# Nanobody mutants against a CheY-like receiver domain from Spirosoma

The target, CheY or a CheY-like receiver (REC) domain: MRKKKILVVDDRDDQWTLIRAAMASSMPDTEAVWVRNPNQALDYLHAQSERQLPNLILLDLYLPGRDDGWQCLEAIKQSKVSHLLPIVIFSHSDLKEDVKGSYDLGCSSYLVKSSDPRQWLDYFTVLHNFWWQISTLPPKPFY

The starting nanobody, numbered sequentially along its chain: EVQLVESGGGVVQPGGSLRLSCVASRINFAFNAFAWYRQTPGNQRDWLATISFFGITNYADSVKGRFTVSRDNAKNTVYLQMNSLRPEDTALYYCRDGRRGYWGQGTLVTVSS

In silico complex, binder last:
């Protein structure tokens, strides 16, 4: 049985450690794959067959700068192998410009990392429940 | 190509309410964010609200507390509930998909006594 898979793009080891722990707690049926930067993210996605693609991409915005995160978002959207994958920004920034700009560039959601990583469990619980909703809805034809 | 169709516009008195709908087709609706904008003649389209694929919302200060964006994935529809309408809310209202940035044709809202 194929497990759901999330690609995590974050340049910081401490953030990956916290994200991995939160996902293991809230989403035990999901595999997390970590890459450190936009080039590694694209290389990973391009190496996957269609059945191996992640179900979702969790993308830090500052990689290390905002422009790096926005460029990564755009590149994933332009790629034939990954252009339909939902991209969720997961960033400490709550600046209105960062949120609006990310949606303008086509992210599927923008989640602000709270200062307390224990509160990230709520986000991953909501995401886990969302997978249930998608799995039970009849697919509509894509024209 | 993506198709977005807005509806529910009309004439309403100040203080009144309207609910706009945006039906999307030819798009993976469940994985897409959507936004509402409005436009008056001679001006750029102003962003009003965004709803993420699993329901996180953001609002412009000018409509926060009065407008509510929501979505129904089973119907491929995004809604904008507009309460406490003012004459300055008179505009052509557009839905926009977040992934590709396609626009609908717009639906006209007129707030006048």
């Amino acid at each position: 049985m194929r497990k759901k898979k999330i690609l995590v793009v974050d340049d910081r080891d401490d953030q990956w450690t916290l994200i991995r722990a939160a996902m293991a707690s809230s989403m035990p049926d999901t595999e997390a794959v970590w890459v450190r930067n936009p080039n590694q993210a694209l290389d990973y996605l391009h190496a996957q067959s269609e059945r191996q693609l992640p179900n979702l991409i969790l993308l830090d915005l500052y990689l290390p700068g905002r422009d790096d995160g926005w460029q990564c978002l755009e590149a994933i959207k332009q790629s034939k192998v990954s252009h339909l994958l939902p991209i969720v920004i997961f960033s400490h920034s709550d600046l209105k410009e960062d949120v609006k700009g990310s949606y303008d560039l086509g992210c599927s959601s923008y989640l602000v990392k709270s200062s307390d990583p224990r509160q990230w469990l709520d986000y991953f619980t909501v995401l886990h429940n969302f997978w249930w909703q998608i799995s039970t809805l009849p697919p509509k034809p894509f024209y | 190509e993506v198709q977005l169709v807005e509806s529910g516009g009309g004439v309403v008195q100040p203080g009144g309410s309207l609910r706009l709908s945006c039906v999307a087709s030819r798009i993976n609706f469940a994985f897409n964010a959507f936004a509402w904008y409005r436009q008056t003649p001679g001006n750029q389209r102003d962003w009003l609200a965004t709803i993420s694929f699993f329901g996180i919302t953001n609002y412009a200060d000018s409509v926060k507390g009065r407008f509510t964006v929501s979505r129904d994935n089973a119907k491929n529809t995004v809604y904008l509930q507009m309460n406490s309408l003012r004459p300055e809310d008179t505009a052509l209202y557009y839905c926009r998909d977040g992934r590709r940035g396609y626009w609908g044709q717009g639906t006209l809202v007129t707030v006048s006594s």

All structures and binding effects described here were predicted by computation, not measured.

## 1. F to W at position 31

The binder's F31, in CDR1, lay against target P86, F130 and I134, with a backbone hydrogen bond to S108. Predicted affinity fell with tryptophan, and the starting design remained the parent. W31 kept P86 and the backbone bond but lost F130 and I134. The larger indole probably could not settle against the helix carrying those residues.

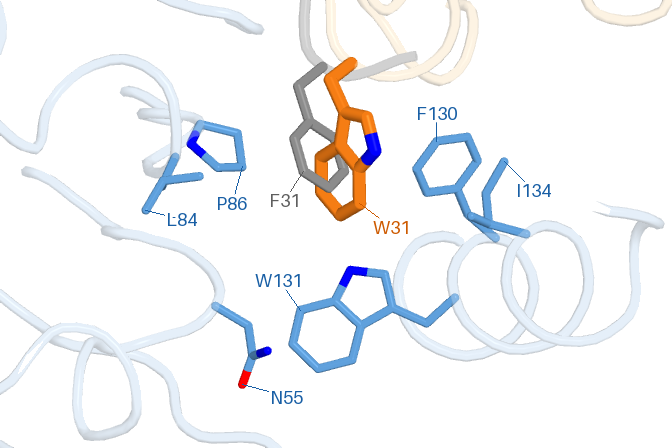
F to W at position 31 near target P86, F130 and I134, with the old side chain gray, the new one orange and target residues blue. Only one of the repeated predictions is pictured each time, with dashes for its possible hydrogen bonds; the description keeps to bonds found in a majority of the models.

## 2. F to L at position 54

In CDR2, F54 touched target S109 and L111 on a strand and V126 and F130 on a helix. This mutant outperformed the parent in silico and took its place. L54 gave up L111 but reached L127, retaining the other contacts. A branched aliphatic side chain seemed to fit this hydrophobic patch better than a flat ring.

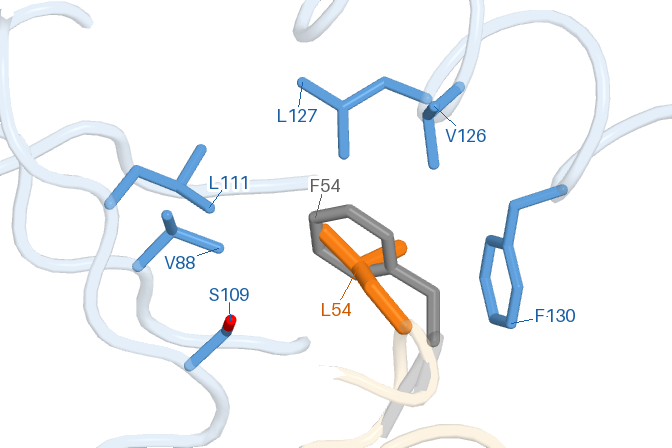
F to L at position 54, with target S109, L111, V126, L127 and F130.

## 3. N to H at position 58

N58, also in CDR2, only grazed V99 and Y103 on a target helix. The modelled interface deteriorated sharply with histidine, and the replacement was dropped. H58 packed against both residues, without a hydrogen bond. Elsewhere, binder F53 gained target L127, I56 gained L111 and R96 formed a salt bridge with D104, while L54 lost S109 and R99 lost its bond to the L85 backbone. These mixed changes did not readily explain so large a fall.

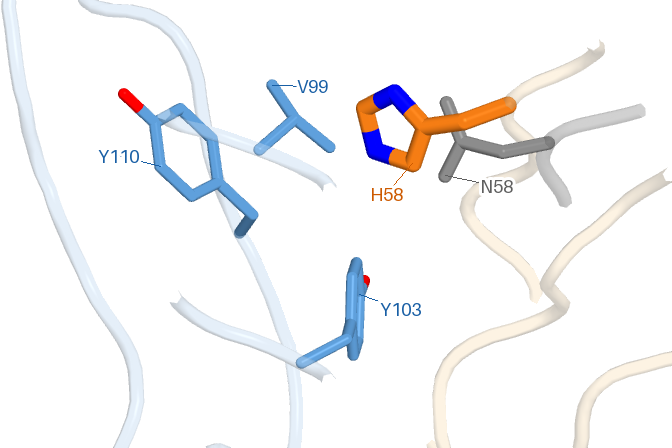
N to H at position 58, beside target V99, Y103 and Y110.

## 4. S to D at position 52, F to M at 53 and N to H at 58

All three sites lay in CDR2. S52 touched target Y103 and hydrogen-bonded to S109, while N58 brushed V99 and Y103. F53 contacted target P86, V88, S108, S109 and F130, pairing its backbone with that of S108. Predicted affinity rose, and this mutant became the parent.

D52 hydrogen-bonded to both Y103 and S109, and H58 now bonded to Y103 too. M53 released V88 and S109 but kept the other contacts. Binder F31 also gained target W131, and L54 picked up L111. The polar network around Y103 was a plausible source of the gain, though no replacement could be credited alone. Histidine at 58, costly by itself, evidently depended on its neighbors.

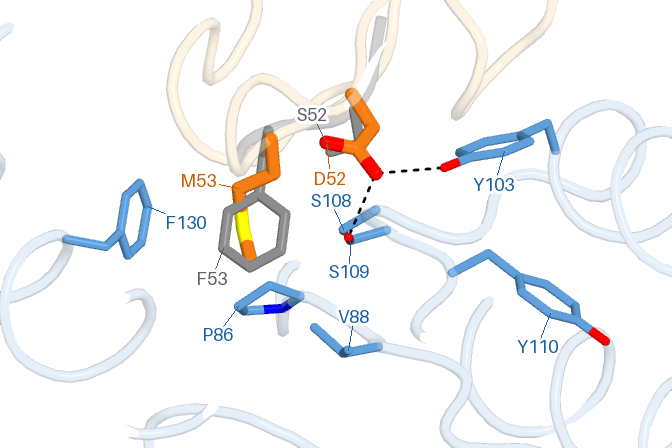
F to M at position 53 and S to D at 52, with target P86, Y103, S108, S109 and F130.

## 5. L to G at position 54

The parent's L54 sat among target S109, L111, V126, L127 and F130. Glycine was predicted to diminish binding severely and was not kept. No reliable binding pose emerged. Removing the side chain presumably left the hydrophobic patch unfilled and loosened the CDR2 loop.

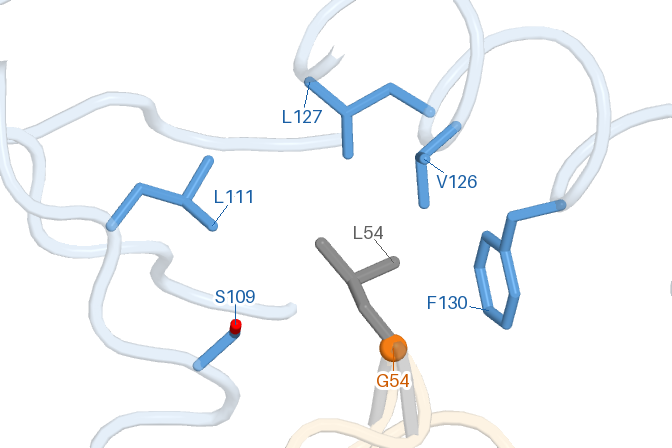
L to G at position 54, laid onto the parent's pose near target L111, V126, L127 and F130.

## 6. F to I at position 31, M to Q at 53 and I to T at 56

Binder F31 and M53 shared target P86 and F130, and each made a backbone bond to S108. F31 also reached W131, while I56 in CDR2 skimmed the strand from S109 to L111. Predicted affinity was far lower, so the parent stood. The mutant could not be placed confidently on the target. Losing a ring and making two side chains polar may have weakened the hydrophobic contact, but the effects could not be separated.

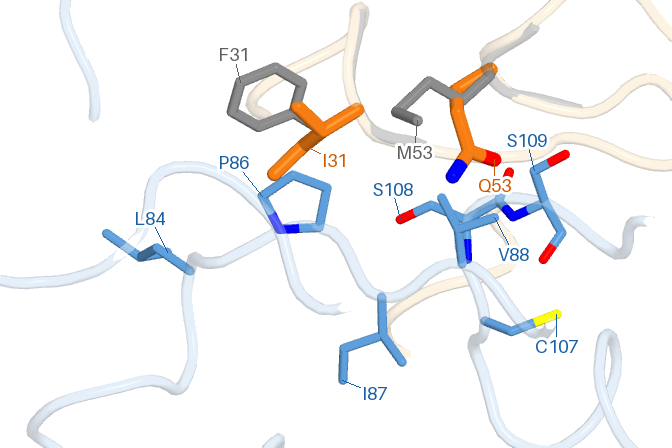
M to Q at position 53 and F to I at 31, overlaid on the parent's pose with target P86, V88, S108 and S109.

## 7. I to F at position 27

I27, in CDR1, had no lasting contact with the target. Predicted affinity was essentially unchanged, and the parent kept its isoleucine. F27 found no steady partner either, suggesting that this position lay outside the working interface.

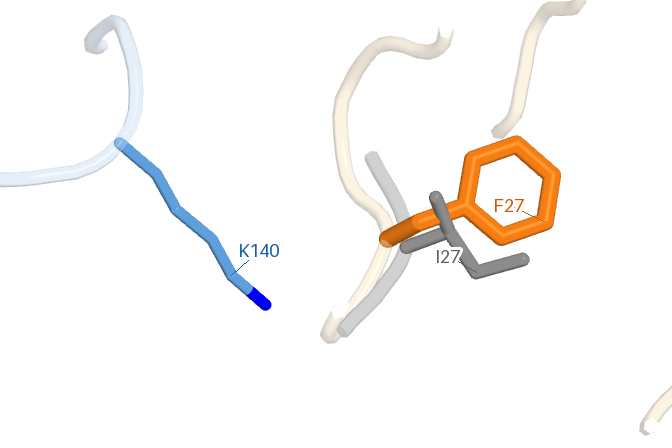
I to F at position 27, shown with target K140.

## 8. N to L at position 28, F to I at 31 and R to L at 99

In CDR1, N28 made no consistent target contact, whereas F31 rested on P86, F130 and W131. The binder's R99, in CDR3, lay along target K77, bonded to it through its own backbone, and donated hydrogen bonds to the backbone of H83 and L85. The mutant underperformed badly in silico and was discarded.

Its pose was too uncertain to assign contacts. Leucine cannot reproduce arginine's side-chain hydrogen bonds, which offered one explanation. Isoleucine at 31 was another suspect, shared with mutant 6 but never tested alone.

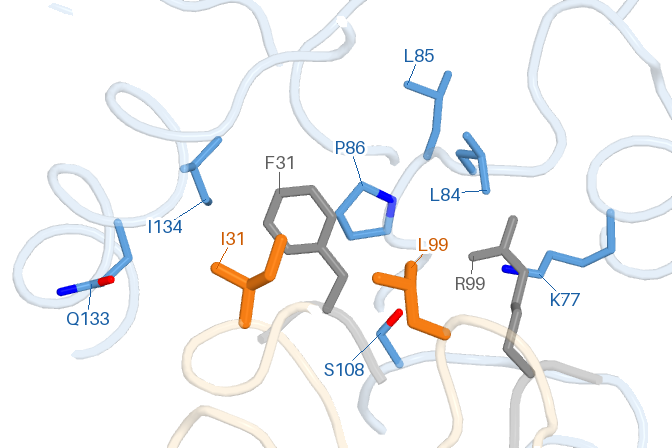
R to L at position 99 and F to I at 31, with target K77, L85, P86 and S108.

## 9. D to I at position 52

The binder's D52 nestled against target Y103 and S109, hydrogen-bonding to both. With isoleucine, predicted affinity fell steeply, and aspartate stayed. No dependable pose was found. A branched hydrocarbon would probably crowd this site while offering nothing to the two target hydroxyls.

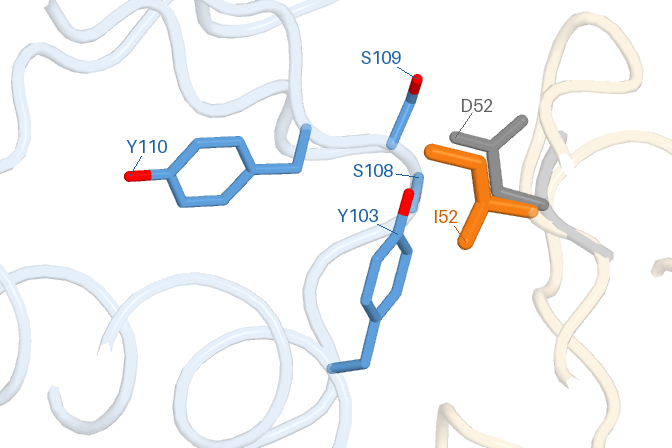
D to I at position 52, placed on the parent's pose beside target Y103 and S109.

## 10. A to P at position 30, D to R at 52 and R to Q at 99

A30 in CDR1 lightly touched target F130 and I134. Binder D52 linked Y103 and S109, and R99 held K77 and the backbone of H83 and L85. Together, the replacements were predicted to diminish binding greatly, leaving the parent in place.

The complex had no well-defined arrangement. Arginine reversed the charge and added length at 52, glutamine shortened the reach at 99, and proline constrained CDR1. Any of these could have contributed.

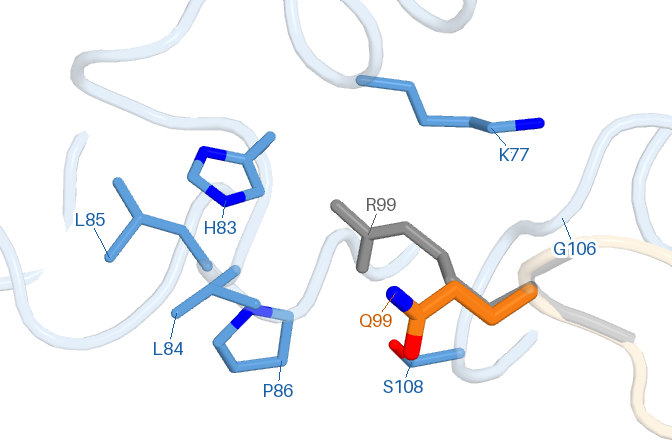
R to Q at position 99, superimposed on the parent's pose near target K77, H83 and L85.

## 11. T to N at position 50, D to T at 52 and I to M at 56

Within CDR2, T50 leaned on target Y103, D52 bonded to Y103 and S109, and I56 sat at the fringe of S109 to L111. Predicted affinity was much lower, and none of the replacements was retained. The model gave no trustworthy pose. Altering two neighbors of Y103 at once may have disrupted the network there, although a role for M56 could not be excluded.

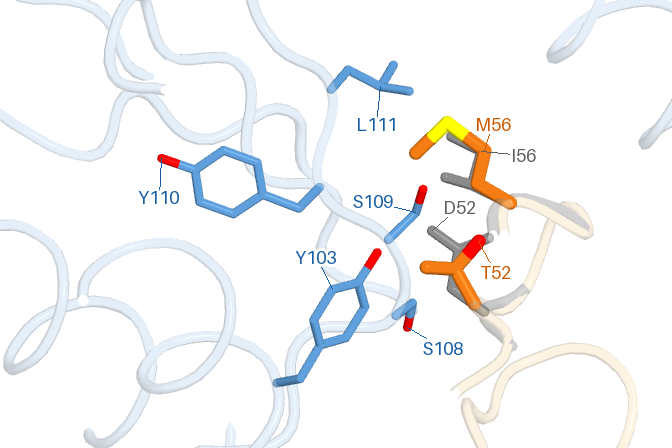
D to T at position 52 and I to M at 56, set onto the parent's pose with target Y103, S109, Y110 and L111.

## 12. A to L at position 30

The binder's A30 made only glancing contact with target F130 and I134. The mutant performed about as well as the parent in silico and did not displace it. L30 reached I134 and L137, and binder G98 gained a backbone bond with target G106, but F31 lost W131. The gains and the loss may have roughly cancelled.

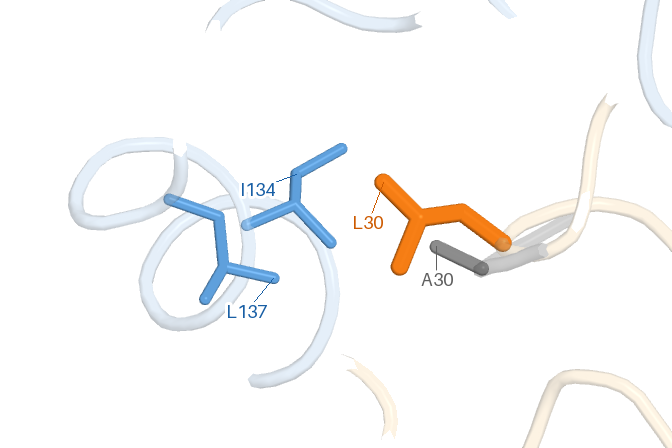
A to L at position 30, next to target I134 and L137.

## 13. D to Q at position 52

In the parent, the short carboxylate side chain of D52 bridged target Y103 and S109. The modelled interface deteriorated markedly with glutamine, which was set aside. Q52 still touched S109 but bonded to the backbone of target Y110, and the pose shifted. The binder's framework W47 lost target K100, and H58 lost its packing on Y103. Polarity alone was apparently insufficient, as the longer, neutral side chain found a different partner.

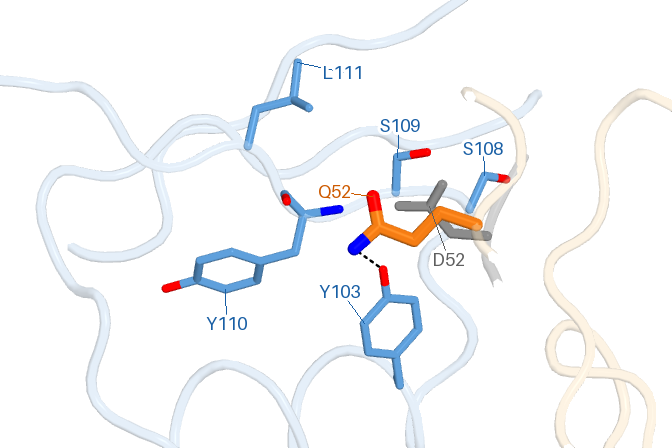
D to Q at position 52, with target Y103, S109 and Y110.

## 14. H to Y at position 58

Binder H58 rested against target V99 and Y103 and hydrogen-bonded to the latter. Predicted affinity was lower with tyrosine, so histidine remained. Y58 preserved the packing but not the bond. Together with mutant 3, this suggested that a ring here was useful only when it could also hydrogen-bond to Y103.

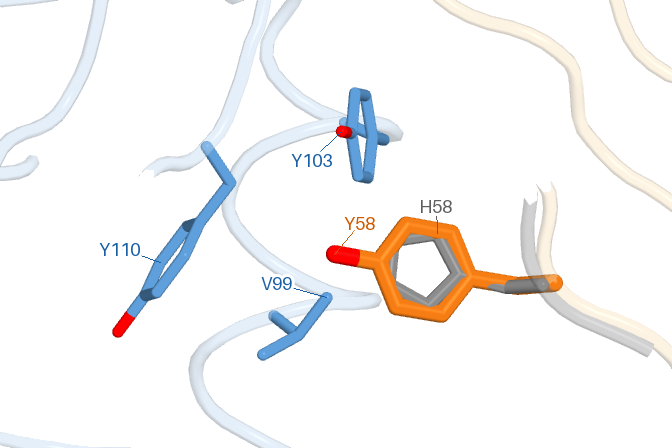
H to Y at position 58, against target V99 and Y103.

## 15. D to A at position 52, M to F at 53 and L to F at 54

Binder D52 bonded to target Y103 and S109, M53 covered P86, S108 and F130, and L54 spanned S109, L111, V126, L127 and F130. Predicted affinity fell a long way, and the parent was retained.

A52 touched the same residues without hydrogen bonds. F53 traded P86 for V88 and S109, and F54 lost S109 and L127. Binder A33 gained target S108, while R99 exchanged packing on K77 for L84, with its positive charge close to that of K77. The missing bonds at 52 and the ring at 54 were both likely contributors, given the earlier single replacements.

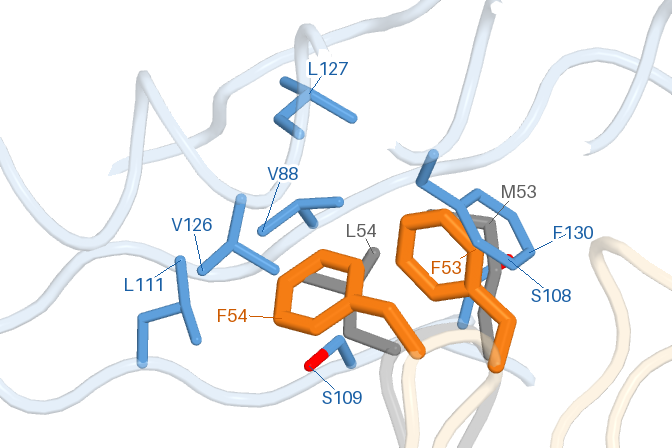
M to F at position 53 and L to F at 54, with target V88, S109, L111, V126 and F130.

## 16. M to F at position 53, L to F at 54 and H to D at 58

Binder M53 and L54 flanked target F130, with L54 extending to V126 and L127, while H58 engaged V99 and Y103. This mutant substantially underperformed the parent in silico and was not adopted. It yielded no convincing pose. The starting design had accommodated both phenylalanines, so aspartate at 58, perhaps repelled by the binder's own D52, was a reasonable but unisolated suspect.

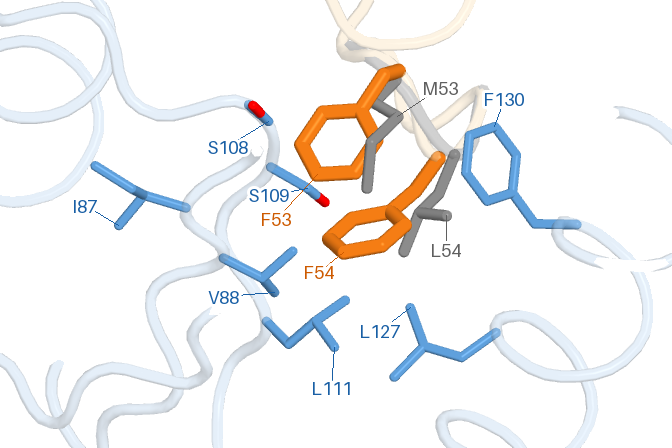
L to F at position 54 and M to F at 53, mapped onto the parent's pose near target V88, L111, L127 and F130.

## The best design and what the target favors

Mutant 4 was the best overall, with a confidently modelled interface and far higher predicted affinity than the start. It carried S to D at position 52, F to M at 53, F to L at 54 and N to H at 58.

Its sequence: EVQLVESGGGVVQPGGSLRLSCVASRINFAFNAFAWYRQTPGNQRDWLATIDMLGITHYADSVKGRFTVSRDNAKNTVYLQMNSLRPEDTALYYCRDGRRGYWGQGTLVTVSS

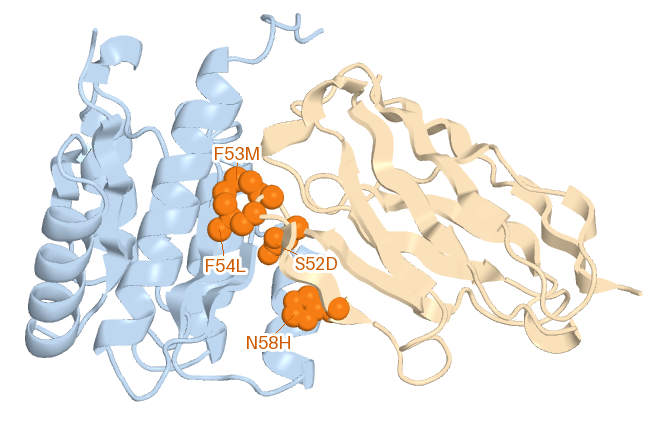
The whole final complex, with the target pale blue, the binder pale orange and the side chains that differ from the start as orange spheres.

The predictions favored hydrophobic side chains of the right shape around target F130. Phenylalanine at binder position 31 and methionine at 53 covered P86 and F130 while their backbones bonded to S108, and leucine at 54 fitted against L111, V126 and L127. Around target Y103, the preference was for precise hydrogen bonding from aspartate at 52 and histidine at 58, supported by T50 and A33. Binder R99 held the target's H83 to L85 loop, and framework W47 and N76 met target K100 and K140, though none of these three was varied alone.

The computed results argued against tryptophan at 31, glycine or a return to phenylalanine at 54, hydrophobic or longer side chains at 52, and a ring at 58 without its bond to Y103. Extra hydrophobic bulk at 27 or 30 brought no predicted benefit.